A helical minibinder against a BACON domain-containing protein

The starting design is a 91-residue minibinder that rests its fourth and fifth helices against a BACON domain-containing protein. All structures and outcomes described here are computed, and statements about binding express the predicted quality of the interface, untested by experiment.

Target sequence: MMKNMYRNDEALTIRLKMPGTGKTVTSAPIHIGQKGGIDSAVISLKHEELPALAAGKTMTLTVESSEDGDAWTELDSPKLVATGGESNGSGSGEVFMRVPLEAGPWLRLKIAAETSAGDSTAQEAVLAVKV

Starting binder sequence: SREEIARRAEEVFEELVKLMEKIDFELFIEGKAPGREELIRLMKRFARLMSRYLGVSEEKEKRMAKQFIMAAEQGGRPALLDILKLYEDKL

Predicted complex (target, then binder):
């Protein structure tokens, strides 16, 4: 019997620690399946409150897509930017949308920290895909 | 032979799948899961066999093993299974 539907009802979730200042990190990939799964799939990007995010500095969350798990292209959306407030810190953030039509079957989370952004490495972001 | 390597790789893949059914991946992320060391050992063995089969460098073998571990830690059983399956399909 072919491996097939063990995960049809599960959300696909990747957790990734926020990067250190001036760094970019990418997560392990998740497989969202081919066309059938993509038609109904929703991407969610979330991050925790980031109390140490320096005033005016950003953490940028994006999604990369791949056809083969090896070559990656950044999607134009979704994109989630946390910006430190006047007294440092950002509240939590979330964005969700349908998986873009151009996306390949592999997705991963990418997070980039601006230089001098403060130390948010104790906090996490989540990429989730619900089918 | 290449055929023998593929056969051994399939055997390790099956062992991985069976062990993954018994692993508590919430505990795995914390480093506390019974069977964690055995799962990592099998991941590395699978990466070694796949690297020999595909003819890739030791550097790429180590990256493959690291990706298996990252998938388990960041996404649990579903993420790990998907990336293992990507390679098993090349056999």
């Amino acid at each position: 019997m072919m491996k097939n539907m063990y995960r049809n009802d599960e959300a696909l979730t990747i957790r990734l620690k926020m990067p250190g200042t001036g760094k970019t990190v990418t997560s392990a990939p998740i497989h969202i399946g081919q066309k059938g799964g993509i038609d109904s799939a929703v991407i969610s990007l979330k991050h925790e409150e980031l109390p140490a995010l320096a005033a005016g500095k950003t953490m940028t969350l994006t999604v990369e897509s791949s056809e083969d798990g090896d070559a990656w292209t950044e999607l134009d959306s979704p994109k989630l930017v946390a910006t430190g407030g006047e007294s440092n810190g950002s509240g939590s953030g979330e964005v969700f949308m349908r998986v873009p039509l151009e996306a390949g079957p592999w997705l991963r989370l990418k997070i980039a920290a601006e230089t001098s952004a403060g130390d948010s490495t104790a906090q996490e972001a989540v990429l989730a895909v619900k089918v | 032979s290449r055929e023998e390597i593929a056969r051994r790789a399939e055997e390790v893949f099956e062992e991985l799948v069976k062990l993954m059914e018994k692993i508590d991946f919430e505990l795995f992320i914390e480093g506390k899961a019974p069977g964690r060391e055995e799962l990592i050992r099998l991941m590395k063995r699978f990466a070694r066999l796949m690297s020999r089969y595909l003819g890739v460098s030791e550097e790429k073998e180590k990256r493959m093993a690291k990706q298996f571990i990252m998938a388990a830690e960041q996404g649990g059983r579903p993420a790990l299974l998907d990336i293992l399956k990507l390679y098993e399909d090349k056999l």

From helix 4, binder Met70 lies against target Ser27 and Ala28. Binder Gln74 contacts target Ile14 and Ser27 and hydrogen-bonds to the backbone of Ala28, while its own backbone pairs with that of target Arg15. From helix 5, Pro78, Leu81 and Asp82 gather around target Arg7, Lys85 reaches target Lys3, and Leu86 meets target Trp106. Each step alters the parent sequence, meaning the best binder so far, and replacements carry forward only when they improve on it.

The first step combines Gln74→Arg, at that hydrogen-bonded site, with Ile83→Leu, where isoleucine grazes target Pro29 and Trp106. The pair is predicted to weaken binding greatly. No reliable bound arrangement emerges. Arginine may be too long for the glutamine's site and repelled by target Arg15, although either replacement could be responsible.

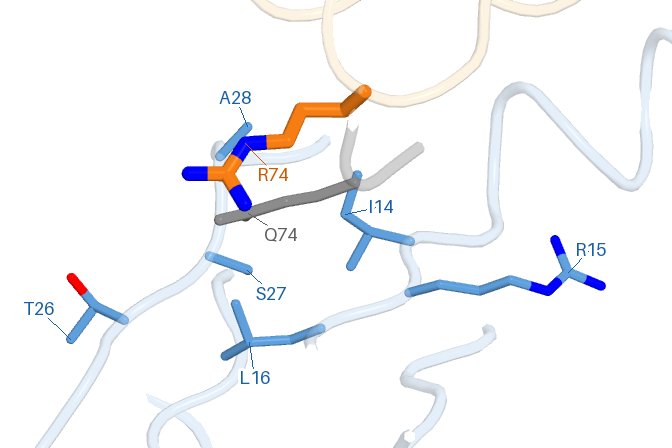
Gln74→Arg beside target Ile14, Arg15, Ser27 and Ala28, with the old side chain gray, the new one orange and target residues blue. Here and below, any dashes link polar atoms that lie close in one sampled model; only those that persist from model to model count as bonds in the text.

Next come Ile29→Arg, at a helix 2 position with no lasting target contact, and Asp82→Asn, where aspartate forms a salt bridge with target Arg7 and touches His31 and Trp106. Together they are expected to enhance affinity greatly, and the variant becomes the parent sequence. The binder shifts. Its Arg29 forms a salt bridge with target Glu124 and lies against target Arg15 despite their like charges, while its Asn82 contacts target Leu12 and hydrogen-bonds to the His31 backbone. New salt bridges also join binder Glu26 to target Arg15 and binder Lys60 to target Asp70. The wider charge pairing probably helps, as may an amide that can donate a hydrogen bond where aspartate cannot, but the two contributions are not separable.

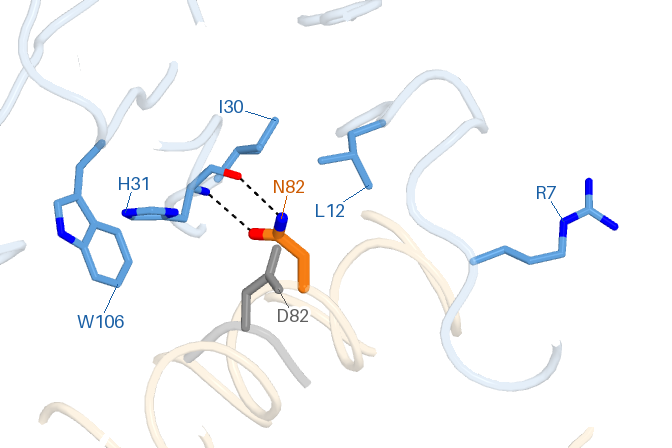
Asp82→Asn among target Arg7, Leu12, Ile30, His31 and Trp106.

Phe13→Leu in helix 1 and Leu81→Lys in helix 5 change two residues that now lean on target Tyr6. Predicted binding stays about the same, so neither is kept. Binder Leu13 meets target Met2 instead, and Lys81 touches target Met5 and hydrogen-bonds to its backbone. Contacts with the target's amino-terminal segment seem interchangeable.

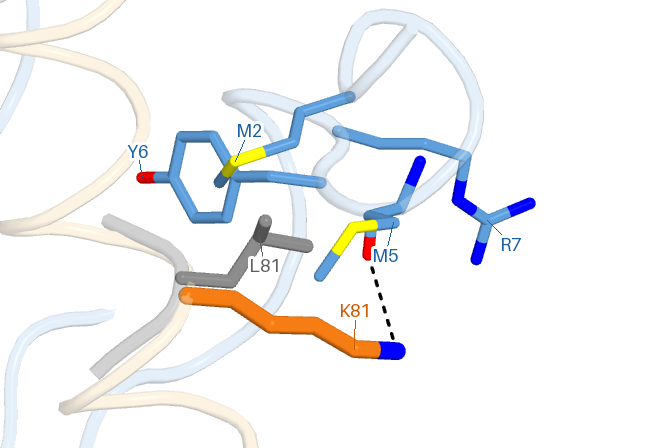
Leu81→Lys near target Met2, Met5, Tyr6 and Arg7.

Phe13→Asp exchanges the same ring beside target Tyr6 for a short acid. This is expected to reduce affinity. The aspartate finds no steady partner and the binder moves, gaining helix 5 contacts with target Pro29, Ile30 and His31 while its Glu26 and Arg29 leave target Arg15. Since leucine is tolerated, a hydrophobic side chain here may help maintain the binder's orientation.

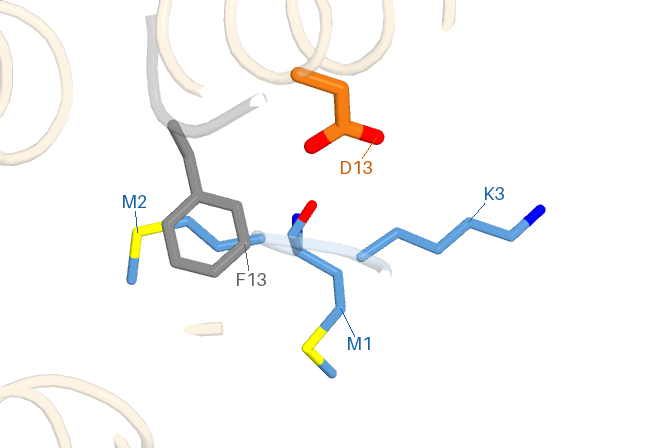
Phe13→Asp near target Met1, Met2 and Lys3, with the old binder superimposed on the new pose.

In helix 4, Ala71→Tyr enlarges a residue that just brushes target Ala28. A large loss of affinity is predicted, and the binder can no longer be placed with confidence. There is probably no room for an aromatic ring so close to the target loop.

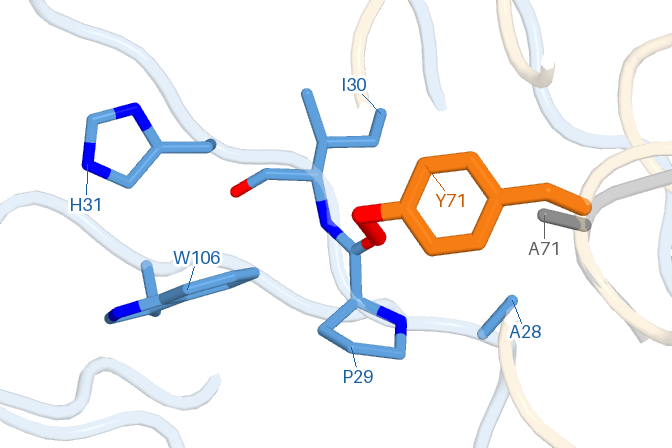
Ala71→Tyr beside target Ala28, Pro29, Ile30, His31 and Trp106.

Val17→Leu lengthens another helix 1 neighbor of target Tyr6. Expected affinity is essentially unchanged, and the parent sequence stands. The leucine has no persistent target contact, which suggests that the valine's contact contributes little.

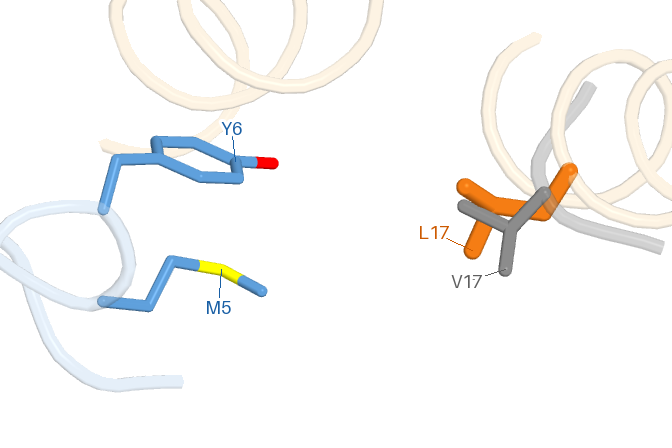
Val17→Leu near target Met5 and Tyr6.

Leu81→Met alters the helix 5 contact with target Tyr6. It is predicted neither to strengthen nor to weaken binding appreciably, and is set aside. Methionine makes no regular contact with the target, again implying that Tyr6 is peripheral.

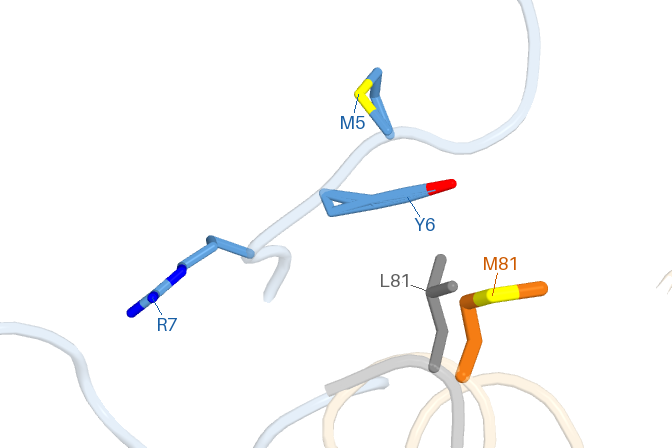
Leu81→Met near target Met5, Tyr6 and Arg7.

The next step pairs Lys60→Tyr, at the salt bridge to target Asp70, with Ile83→Met, where isoleucine now rests on target Trp106. The combination is expected to reduce affinity sharply. Binder Met83 reaches both Pro29 and Trp106 of the target, but Tyr60 only skims target Asp70, and binder Met70 loses target Ser27. The missing charge pair is a plausible cause, though its effect is not isolated.

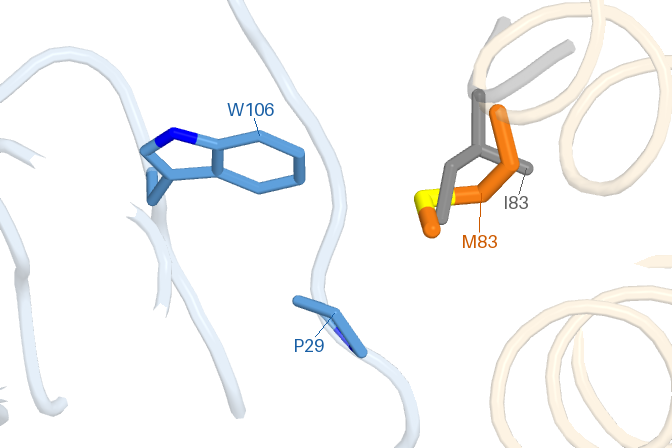
Ile83→Met beside target Pro29 and Trp106.

Glu21→Phe and Gly75→Thr alter residues in light contact, the glutamate with target Met5 and the glycine with target Thr13 and Ile14. Binding is predicted to weaken severely. With no dependable model of the complex, contacts cannot explain why. One possibility is that a branched side chain crowds the target strand where glycine allows close approach.

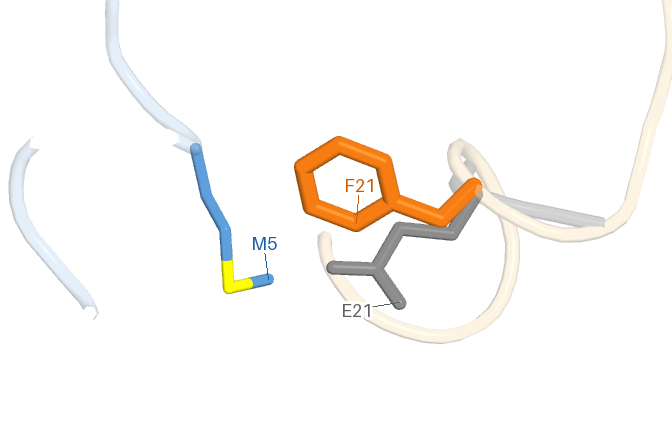
Glu21→Phe near target Met5, with the variant superimposed on the parent's pose.

Gln74→His changes only the residue that contacts target Ile14 and Ser27 and bonds to the backbones of Arg15 and Ala28. The replacement is predicted to weaken binding. Yet histidine keeps those interactions and adds contact with target Leu16 and Ala28, while binder Lys60 loses its close fit against target Asp70. The contacts give no clear explanation, although a rigid ring may fit less comfortably than a flexible amide.

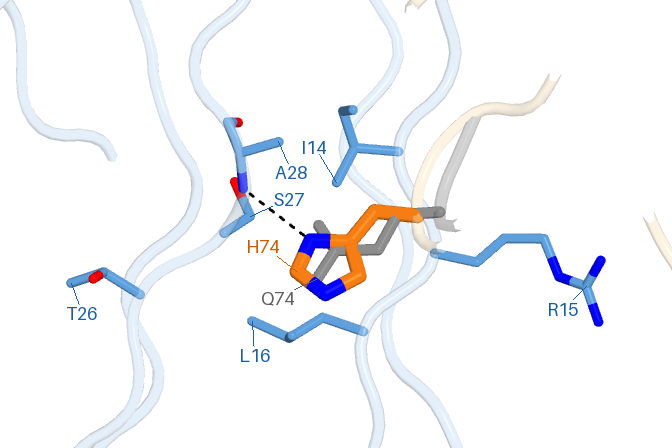
Gln74→His among target Ile14, Arg15, Leu16, Ser27 and Ala28.

Lys60→Tyr, opposite target Asp70, returns alongside Asn82→Gln, where asparagine touches target Leu12 and bonds to the His31 backbone. Expected affinity falls steeply. Binder Tyr60 hydrogen-bonds to target Asp70, and Gln82 keeps the bond to target His31 but leaves Leu12. The binder shifts, breaking its Arg63 salt bridge to target Asp70 and lifting its Leu81 and Ile83 off target Tyr6 and Trp106. A neutral hydrogen bond may be a poor substitute for charge pairing, and the longer amide may displace helix 5.

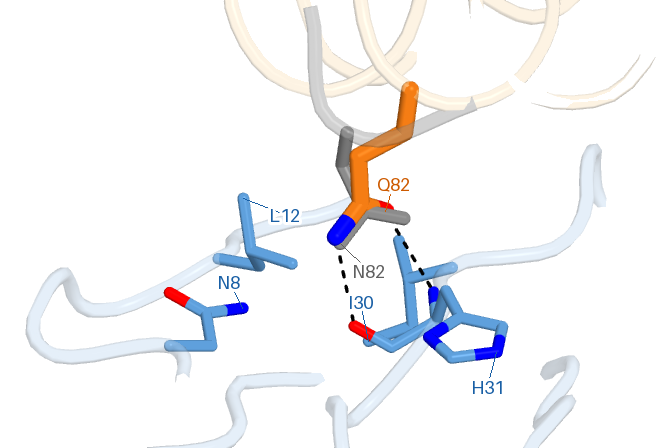
Asn82→Gln among target Asn8, Leu12, Ile30 and His31.

Arg29→Val changes the partner of target Glu124 and Arg15, while Ile83→Trp changes a neighbor of target Trp106. These replacements are predicted to weaken binding greatly. Binder Trp83 contacts target Pro29 and Trp106 and hydrogen-bonds to the Pro29 backbone, but binder Val29 engages nothing steadily, and the salt bridges from binder Glu26 and Lys60 disappear. Extra local packing apparently cannot offset the lost charge pairs.

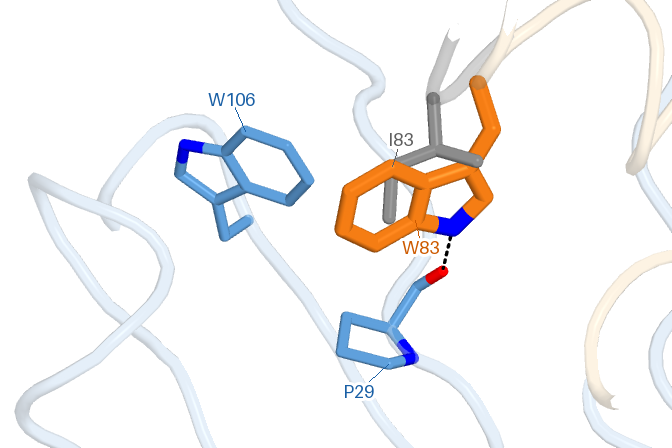
Ile83→Trp beside target Pro29 and Trp106.

Arg29→Lys and Lys60→Asn act on the salt bridges to target Glu124 and Asp70, respectively. Affinity is expected to drop far below the parent's, and the binder's position becomes uncertain. Lysine keeps the charge but lacks arginine's reach and flat guanidinium group, while asparagine is short and neutral, so both bridges may suffer.

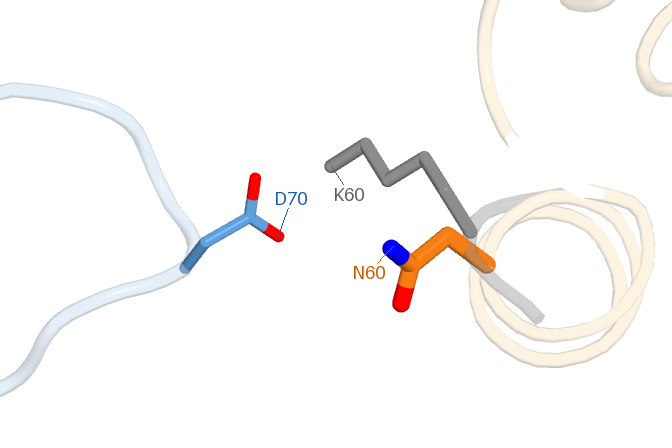
Lys60→Asn near target Asp70, with the variant superimposed on the parent's pose.

Gln74→Leu and Asn82→Leu replace the amides that bond to the target backbone at Ala28 and His31. This step is expected to reduce affinity substantially. No trustworthy complex is obtained. Leucine side chains cannot form hydrogen bonds, so they may leave target backbone groups unsatisfied at either site.

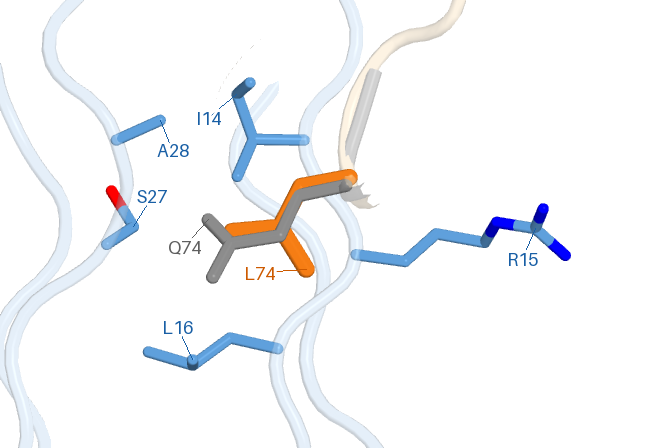
Gln74→Leu near target Ile14, Arg15, Ser27 and Ala28, with the variant superimposed on the parent's pose.

Glu26→His, at the salt bridge to target Arg15, accompanies Ala79→Met, where alanine lightly touches target Leu12 and Ile14. Much weaker binding is predicted. Binder Met79 spreads across target Leu12, Thr13, Ile14 and Ile30, but binder His26 has no stable partner, and Lys60 sits less closely against target Asp70. Losing the acid may leave the neighboring binder and target arginines poorly compensated, or methionine may overfill its space.

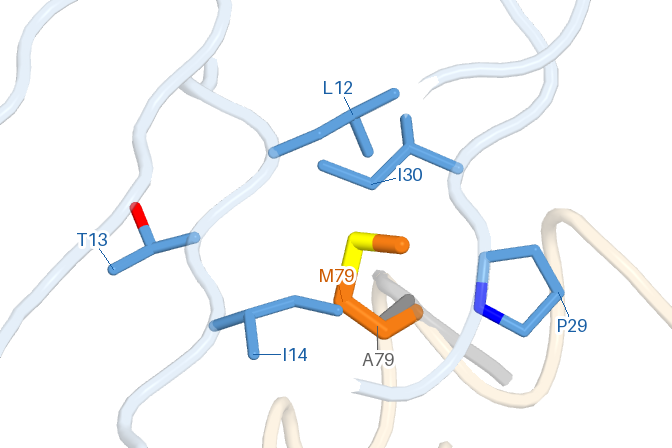
Ala79→Met among target Leu12, Thr13, Ile14, Pro29 and Ile30.

Leu86→Tyr changes a helix 5 residue lying against target His31 and Trp106. It is predicted to strengthen binding and enters the parent sequence. Tyrosine has the same partners, so the gain may come from a broad aromatic face fitting their rings better than branched leucine does.

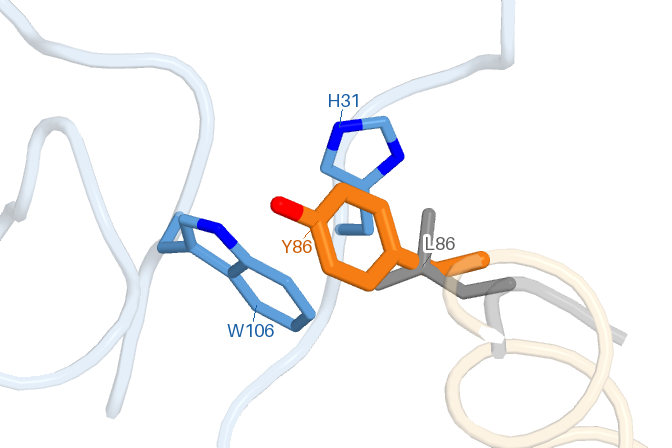
Leu86→Tyr beside target His31 and Trp106.

The best design of the series carries Ile29→Arg, Asp82→Asn and Leu86→Tyr. Its interface is modelled with confidence, and it is predicted to bind far more strongly than the starting design.

Its sequence is: SREEIARRAEEVFEELVKLMEKIDFELFREGKAPGREELIRLMKRFARLMSRYLGVSEEKEKRMAKQFIMAAEQGGRPALLNILKYYEDKL

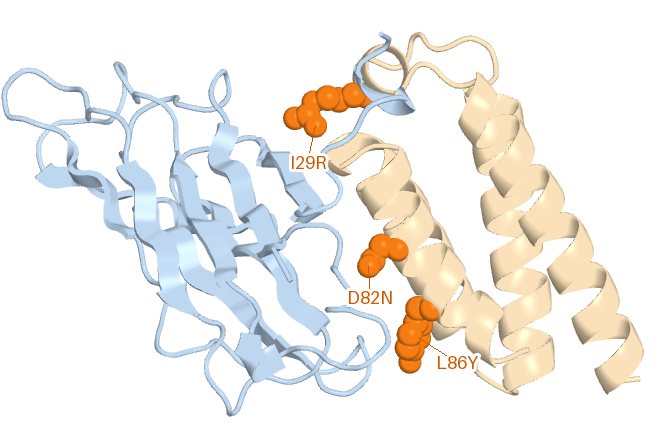
The whole final complex, with the target pale blue, the binder pale orange and side chains that differ from the start as orange spheres.

Against this target, the predictions favor charge pairs combined with backbone hydrogen bonds and well-fitted packing. The preferred binder offers Glu26 to target Arg15, Arg29 to target Glu124, and the positive Lys60 and Arg63 to target Asp70. Its neutral amides Gln74 and Asn82 bond to the target backbone at Ala28 and His31. Binder Gln67 and Met70 cover the target loop from Ser27 to Pro29, aliphatic Ile83 meets target Trp106, and aromatic Tyr86 lies against target His31 and Trp106. Among these positions, only the preferences at 74 and 86 rest on single replacements; the others are inferred from paired changes or modelled contacts.

The predictions disfavor a bulky ring at binder position 71, an acid at 13 and histidine at 74. Paired changes also caution against enlarging binder Gly75 or trading a salt bridge for more packing elsewhere. Rearranging contacts around target Met5 and Tyr6 offers little expected gain.